Designing a minibinder against a RelE/ParE family toxin

A histidine on one of the target's helices is the landmark of this site: its ring offers both a flat packing surface and hydrogen-bonding nitrogens, and several binder side chains gather around it. The target is a type II toxin-antitoxin system RelE/ParE family toxin, and the binder is an 82-residue helical miniprotein. All structures and binding outcomes here are computational estimates, with nothing measured experimentally.

Target sequence: MRTIVFTPDAHDDIDTAHHWYEQRRAGLGATFESAIEAALAQVQRAPERLPLTVEPFRRVAVRRFPHHIYYRFDAQRIVVLLVFRTAQDPAKALGRLSAH

Starting binder: MTNQEFAAEIAAEQKAVVHDKGLSDAEKAEQNRALIDRLKEFYKGGNPEIQALFRKYEPAPDASAGDLRLRVRLVVSRLPRQ

The two are predicted to dock like this:
């Protein structure tokens, strides 16, 4: 099974979103991070089966939350690049991905 | 140290691990395991709900740095804040 690695950007995205959800309701940040875990389990099972955004970057939806996880992978690792809120302009995701 | 102060310290340390360019993935995993151990020690003797959280989010022996990161966050976010 491939190892999961988070970039600093992805970590900061999750931390920012967690605090955002906690401000709305106590415990919602924990629920969001559980949904992240479930989405990454889906990626680990078949990382090649999720939609390409632009080669080599793919994305997976975070169930019940308006976020996509952007990642790339090889034979050994899944690298989580962004955890992007879908209400934002998609061009911002592409711009942030280009730095990776 | 209060629960809130301890949780903030753990969160800050985890952020430092993620941002440390001098650490390999294996070294980051080791540091995240140490954070889990510190959480367990701080809440040693905690009520059954706290002990159940540690069991629920117990990482696999070969957990990656990314999985360990999520486990630390999941435990911290569910502990009482005071």
């Amino acid at each position: 099974m491939r190892t999961i690695v988070f970039t600093p950007d992805a970590h900061d995205d999750i931390d920012t979103a967690h605090h955002w959800y906690e401000q709305r309701r106590a415990g919602l940040g924990a629920t969001f991070e559980s949904a992240i875990e479930a989405a990454l389990a889906q990626v680990q099972r078949a990382p090649e089966r999720l939609p390409l955004t632009v080669e080599p970057f793919r994305r997976v939806a975070v169930r019940r939350f308006p976020h996509h996880i952007y990642y790339r992978f090889d034979a050994q690792r899944i690298v989580v690049l962004l955890v992007f809120r879908t209400a934002q302009d998609p061009a911002k995701a592409l711009g942030r991905l280009s730095a990776h | 140290m209060t629960n809130q102060e301890f949780a903030a310290e753990i969160a800050a340390e985890q952020k430092a691990v993620v941002h440390d360019k001098g650490l390999s993935d294996a070294e980051k995993a080791e540091q995240n395991r140490a954070l889990i151990d510190r959480l367990k020690e701080f809440y040693k003797g905690g009520n059954p709900e706290i002990q159940a959280l540690f069991r629920k989010y117990e990482p696999a022996p070969d957990a990656s740095a990314g999985d360990l990161r999520l486990r630390v966050r999941l435990v911290v976010s569910r502990l009482p804040r005071q």

The landmark is target His11. Nearby lie an acidic patch (Asp12, Asp15, Glu33, Glu37) and a strand running from Thr3 to Phe6. Mutations always refer to the binder, and each candidate is built on and compared with the current lead, initially the starting design.

1. V18I, D25N and L70K alter Val18, which rests on target Pro8 and His11; Asp25, salt-bridged to target Arg77; and Leu70, against target Glu37. The combination is predicted to diminish binding. No reliable binding arrangement emerges. Losing the charge at position 25 may contribute, but the mutations cannot be separated.

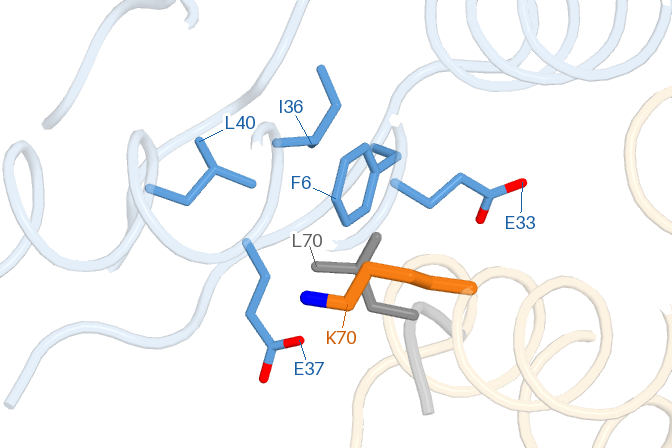
L70K near target Phe6, Ile36 and Glu37, with the old side chain gray, the new one orange and target residues blue. Dashes in these pictures mark polar contacts in a single prediction; the description keeps to bonds found in a majority of the models.

2. K15F, R73Y and R81K replace Lys15, which touches target His11; Arg73, paired with target Asp15 and Glu33; and Arg81, paired with target Glu22. Predicted binding diminishes. The complex is uncertain, though tyrosine clearly cannot reproduce Arg73's salt bridges.

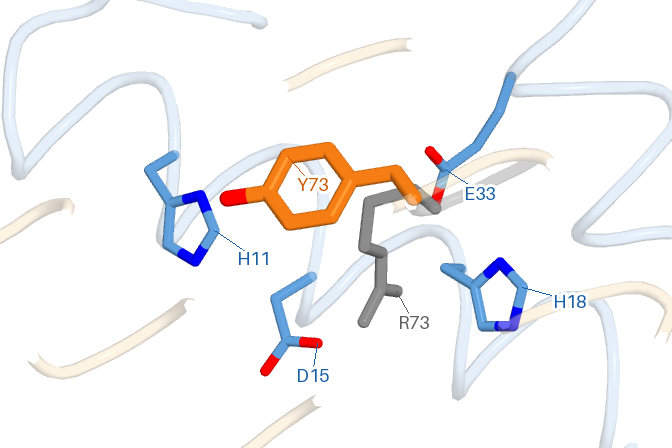
R73Y, overlaid on the earlier design's pose, near target His11, Asp15 and Glu33.

3. R71W changes an arginine with no consistent target contact. It is predicted to diminish binding and leaves the binder's placement unclear. The contacts do not explain this, although positive charge near an acidic surface might help from a distance.

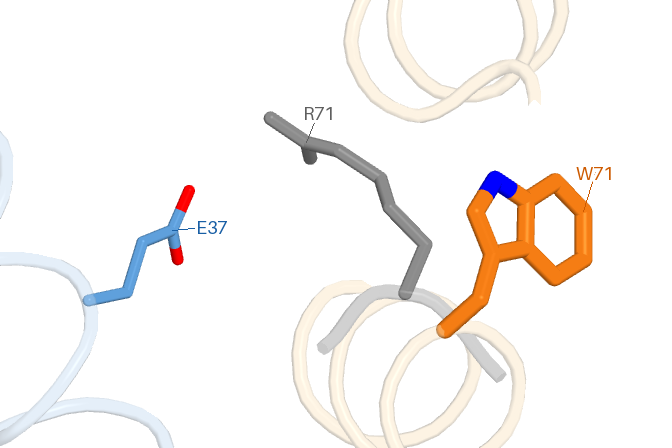
R71W beside target Glu37.

4. L74F enlarges a leucine lying against target Glu33 and Ser34. The prediction is diminished binding. With no dependable model, we can only guess that a rigid ring fits poorly between the helices.

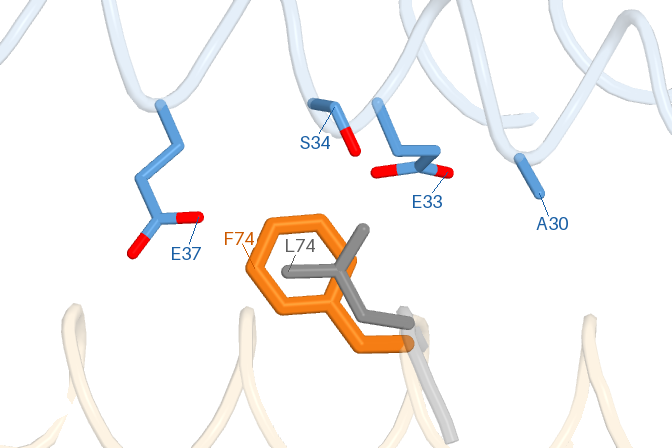
L74F near target Ala30, Glu33 and Ser34.

5. K15N, R69Y and R73H change Lys15 at target His11, Arg73 at the acidic patch, and Arg69, which contacts target Phe6 and Ile14 and hydrogen-bonds to His11. Together they are predicted to diminish binding. The geometry is unresolved, but removing so much positive charge opposite acidic residues is a plausible cause.

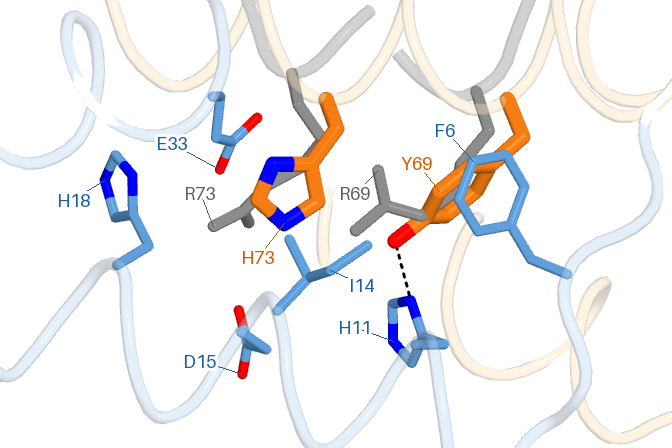
R69Y and R73H near target Phe6, His11, Asp15 and Glu33.

6. R71Y puts tyrosine in place of Arg71, which has no regular partner on the target. This too is predicted to diminish binding, without a trustworthy complex. Both aromatic replacements remove a charge and add a ring, so either effect could be responsible.

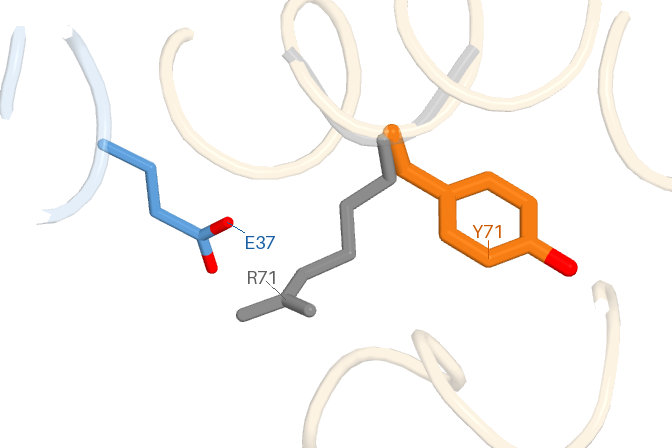
R71Y, overlaid on the earlier design's pose, beside target Glu37.

7. A65P changes an alanine that grazes target Ile4 at the start of the binder's fourth helix. It is predicted to boost binding and becomes the current lead. Pro65 only brushes target Thr3, Ile4 and Val5. Proline suits the start of a helix and may steady the neighboring Ser64 and Gly66, which hydrogen-bond to the backbone of target Ile4.

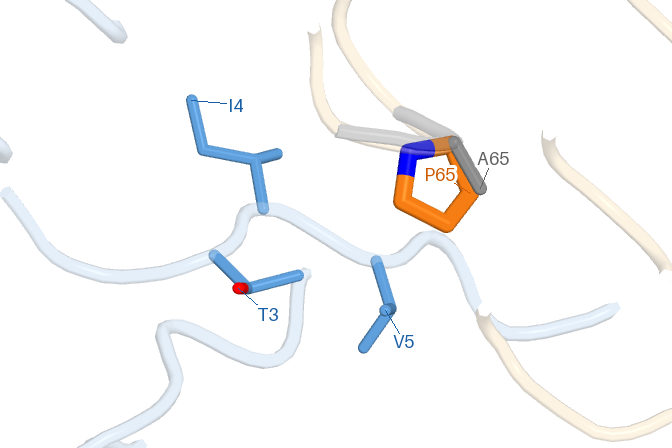
A65P alongside target Thr3, Ile4 and Val5.

8. L74R puts a positive charge where leucine meets target Glu33 and Ser34. Binding is predicted to diminish sharply. No credible complex forms in the model, so the contacts offer no explanation. Nearby glutamates evidently do not guarantee a benefit from arginine.

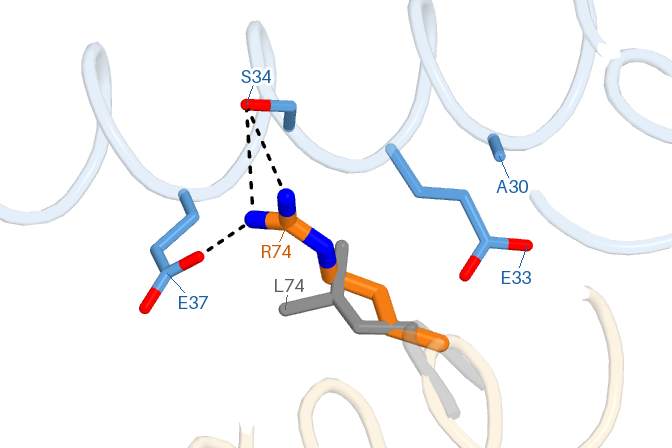
L74R near target Glu33, Ser34 and Glu37.

9. D25Y, R69W and L74D replace the partners of target Arg77, of Phe6 and His11, and of Glu33 and Ser34, respectively. They are predicted to diminish binding greatly. The binder's position is uncertain; a lost salt bridge, a bulky ring and an acid facing acids could all contribute.

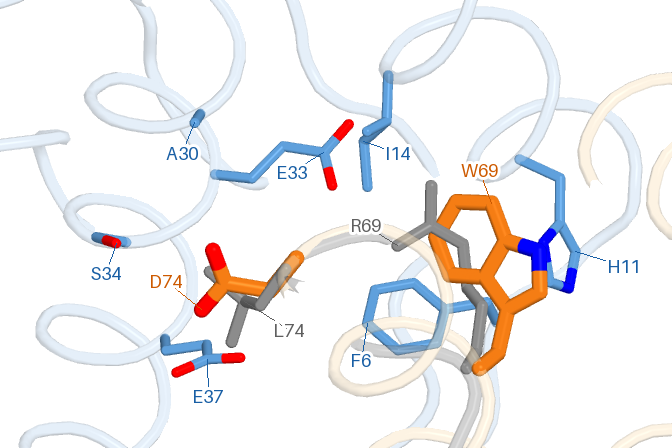
R69W and L74D near target Phe6, His11, Glu33 and Glu37.

10. A52E, R69L and R78I change Ala52, outside the interface; Arg69, against target Phe6 and His11; and Arg78, which touches target Ala30 and hydrogen-bonds to Ser34. The set is predicted to boost binding, and the current lead takes on all three. Leu69 and Ile78 keep the packing but lose the hydrogen bonds, while Glu52 makes no lasting contact. Binder Arg73 now hydrogen-bonds to target His11, and binder Asp25 and Pro65 settle against the strand. Binder Gln14, Leu74 and Ser77 lose some packing. Leucine may suit the nonpolar Phe6 better than arginine does, but no mutation can be credited alone.

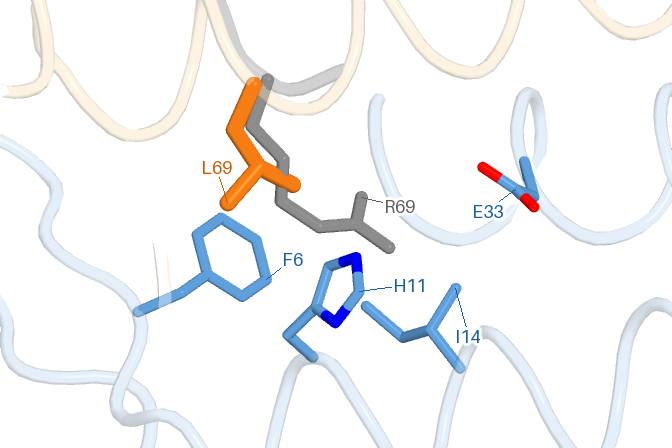
R69L near target Phe6, His11 and Ile14.

11. Q14H and K15R alter a glutamine that just reaches target His11 and a lysine resting against it. A large drop in binding is predicted. There is no reliable structure to inspect, though bulkier end groups might crowd the histidine.

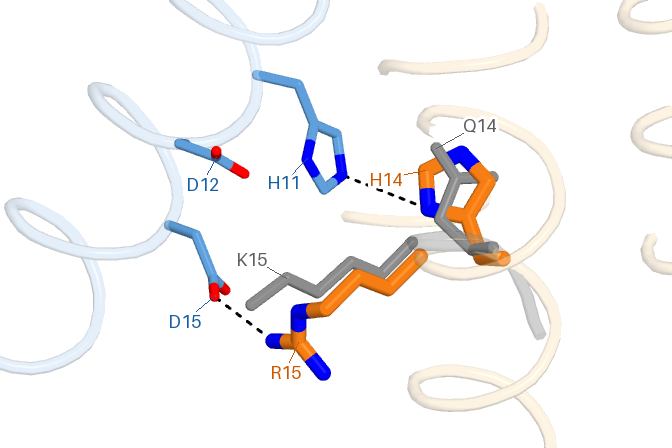
Q14H and K15R near target His11, Asp12 and Asp15.

12. P65A, L70F and L74Q change Pro65, on target Thr3; Leu70, now against target Phe6, Ile36 and Glu37; and Leu74, on target Ala30 and Glu33. Predicted binding diminishes steeply, and the docking becomes ambiguous. Undoing the helpful proline probably costs something, and disturbing the leucines may add to it.

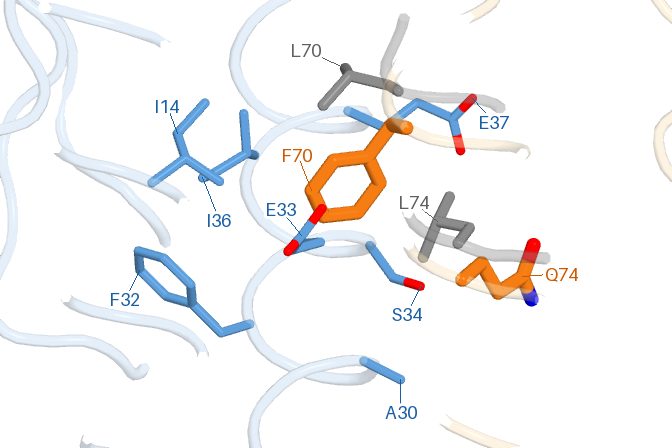
L70F and L74Q, overlaid on the earlier design's pose, near target Ala30, Glu33, Ile36 and Glu37.

13. Y57F removes the hydroxyl from a tyrosine with no persistent target contact. It is predicted to diminish binding. Phe57 also stays clear of the target, so any cause is probably indirect, perhaps within the binder's own fold.

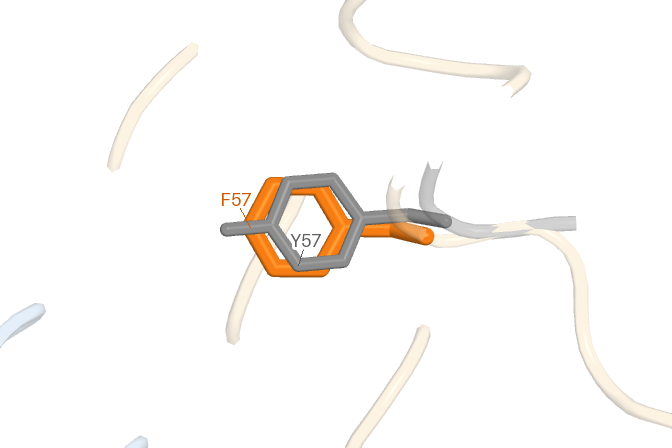
Y57F, with no target residue close enough to draw.

14. H19F, L69P and R71F replace His19, which touches target Pro8 and hydrogen-bonds to Asp12; Leu69, on target Phe6 and His11; and Arg71, by now salt-bridged to target Glu37. This candidate is predicted to diminish binding severely. Its placement is unresolved. Phenylalanine can make neither polar interaction, and proline at 69, unlike at 65, sits far enough into the helix to disrupt it.

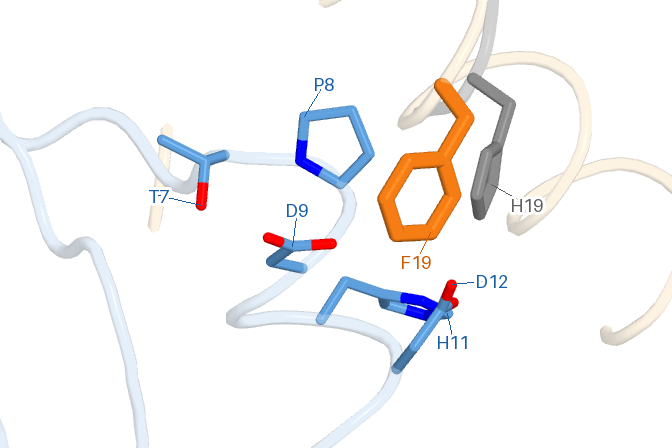
H19F, overlaid on the earlier design's pose, near target Pro8, His11 and Asp12.

15. S77D changes a serine in light contact with target His18 and Ala30. This single mutation is predicted to diminish binding greatly. No convincing complex results, but an added negative charge may be repelled by the nearby acidic patch.

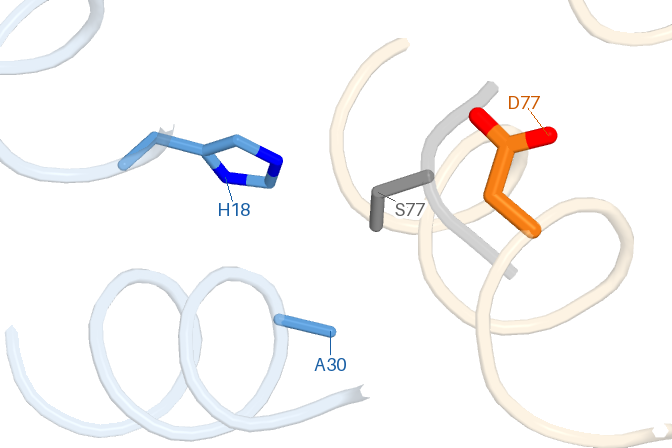
S77D, overlaid on the earlier design's pose, near target His18 and Ala30.

16. V18L, L69Y and R71Q alter Val18, on target His11; Leu69, on target Phe6 and His11; and Arg71, paired with target Glu37. The prediction is strongly diminished binding, with no well-defined arrangement. Extra bulk around His11 and a lost salt bridge are both possible causes.

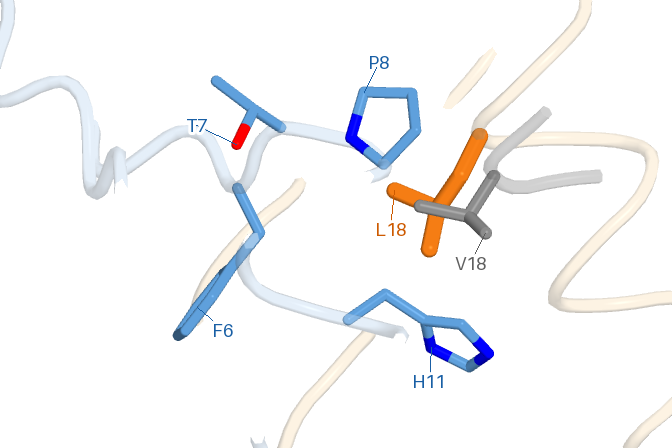
V18L near target Phe6, Pro8 and His11.

17. H19R and G46D change His19, in contact with target Pro8 and Asp12, and Gly46, in a loop off the interface. The pair is predicted to boost binding, and both enter the current lead. Arg19 keeps the Pro8 contact and turns the hydrogen bond to Asp12 into a salt bridge. Binder Asp25 shifts from target Val5 to Thr3, and binder Arg73 loses some packing against target Asp15. The new salt bridge is the likeliest explanation, although Asp46 could help without touching the target.

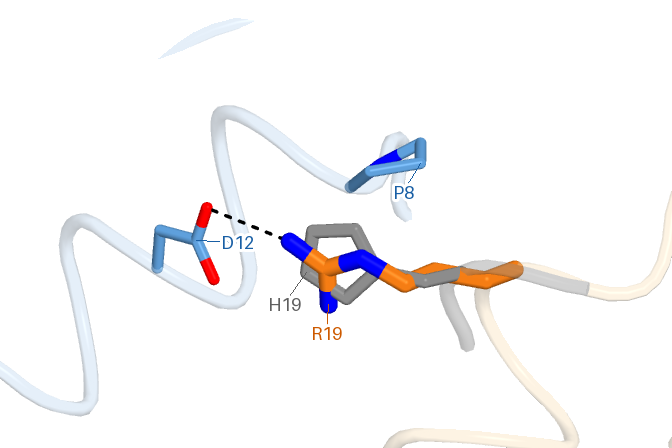
H19R beside target Pro8 and Asp12.

18. L74R is tried on this newer lead, where the leucine lies against target Ala30 and Glu33. Predicted binding is essentially unchanged, so leucine stays. Arg74 forms a salt bridge with target Glu37, perhaps offsetting the lost packing. The contrast with candidate 8 suggests that this mutation's effect depends on the rest of the binder.

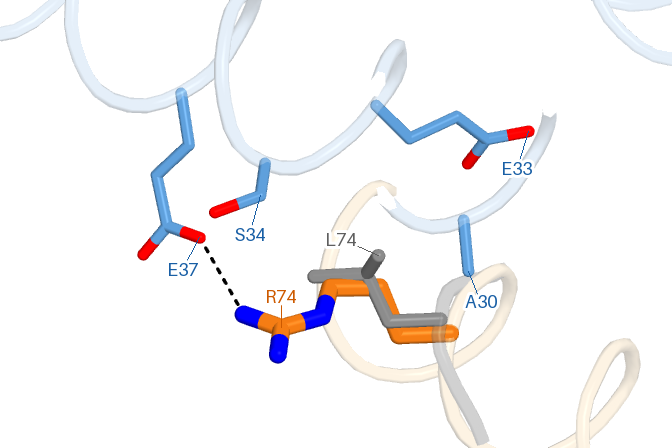
L74R near target Ala30, Glu33 and Glu37.

The best design overall is candidate 17, carrying H19R, G46D, A52E, A65P, R69L and R78I. It has a confidently modelled interface and is predicted to bind far better than the starting design.

Final binder: MTNQEFAAEIAAEQKAVVRDKGLSDAEKAEQNRALIDRLKEFYKGDNPEIQELFRKYEPAPDASPGDLLLRVRLVVSILPRQ

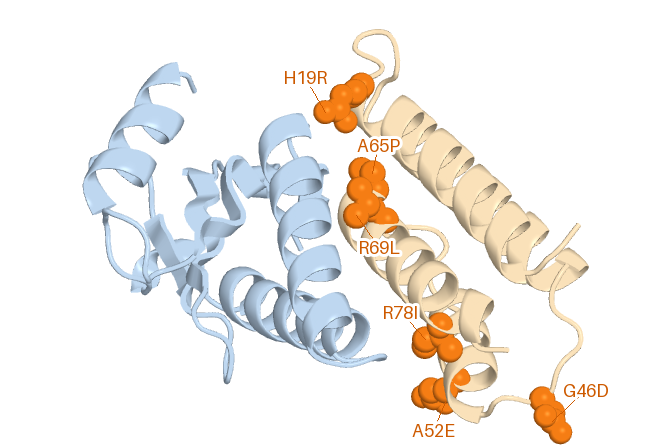
The final complex, with the target pale blue, the binder pale orange and side chains that differ from the start as orange spheres.

For this target, the predictions favor a nonpolar center edged by complementary charges. Binder Val18, Leu69 and Leu70 supply medium-sized aliphatic side chains to cover target Pro8, His11, Phe6 and Ile36, while binder Gln14 and Lys15 also meet His11. Binder Arg19 pairs with target Asp12, Arg73 with Asp15 and Glu33, and Asp25 with Arg77. Along the target strand, proline is favored at binder position 65, between the residues that hydrogen-bond to the Ile4 backbone. Leucine is the dependable choice at 74, with arginine tolerated only in the later design.

The predictions argue against aromatic rings at binder positions 71 and 74, aspartate at 77, and removing the Tyr57 hydroxyl. Extra bulk around target His11, proline within the binding helix, and loss of charge at binder positions 25 or 73 also look unfavorable, although those changes were only tried in combination with others.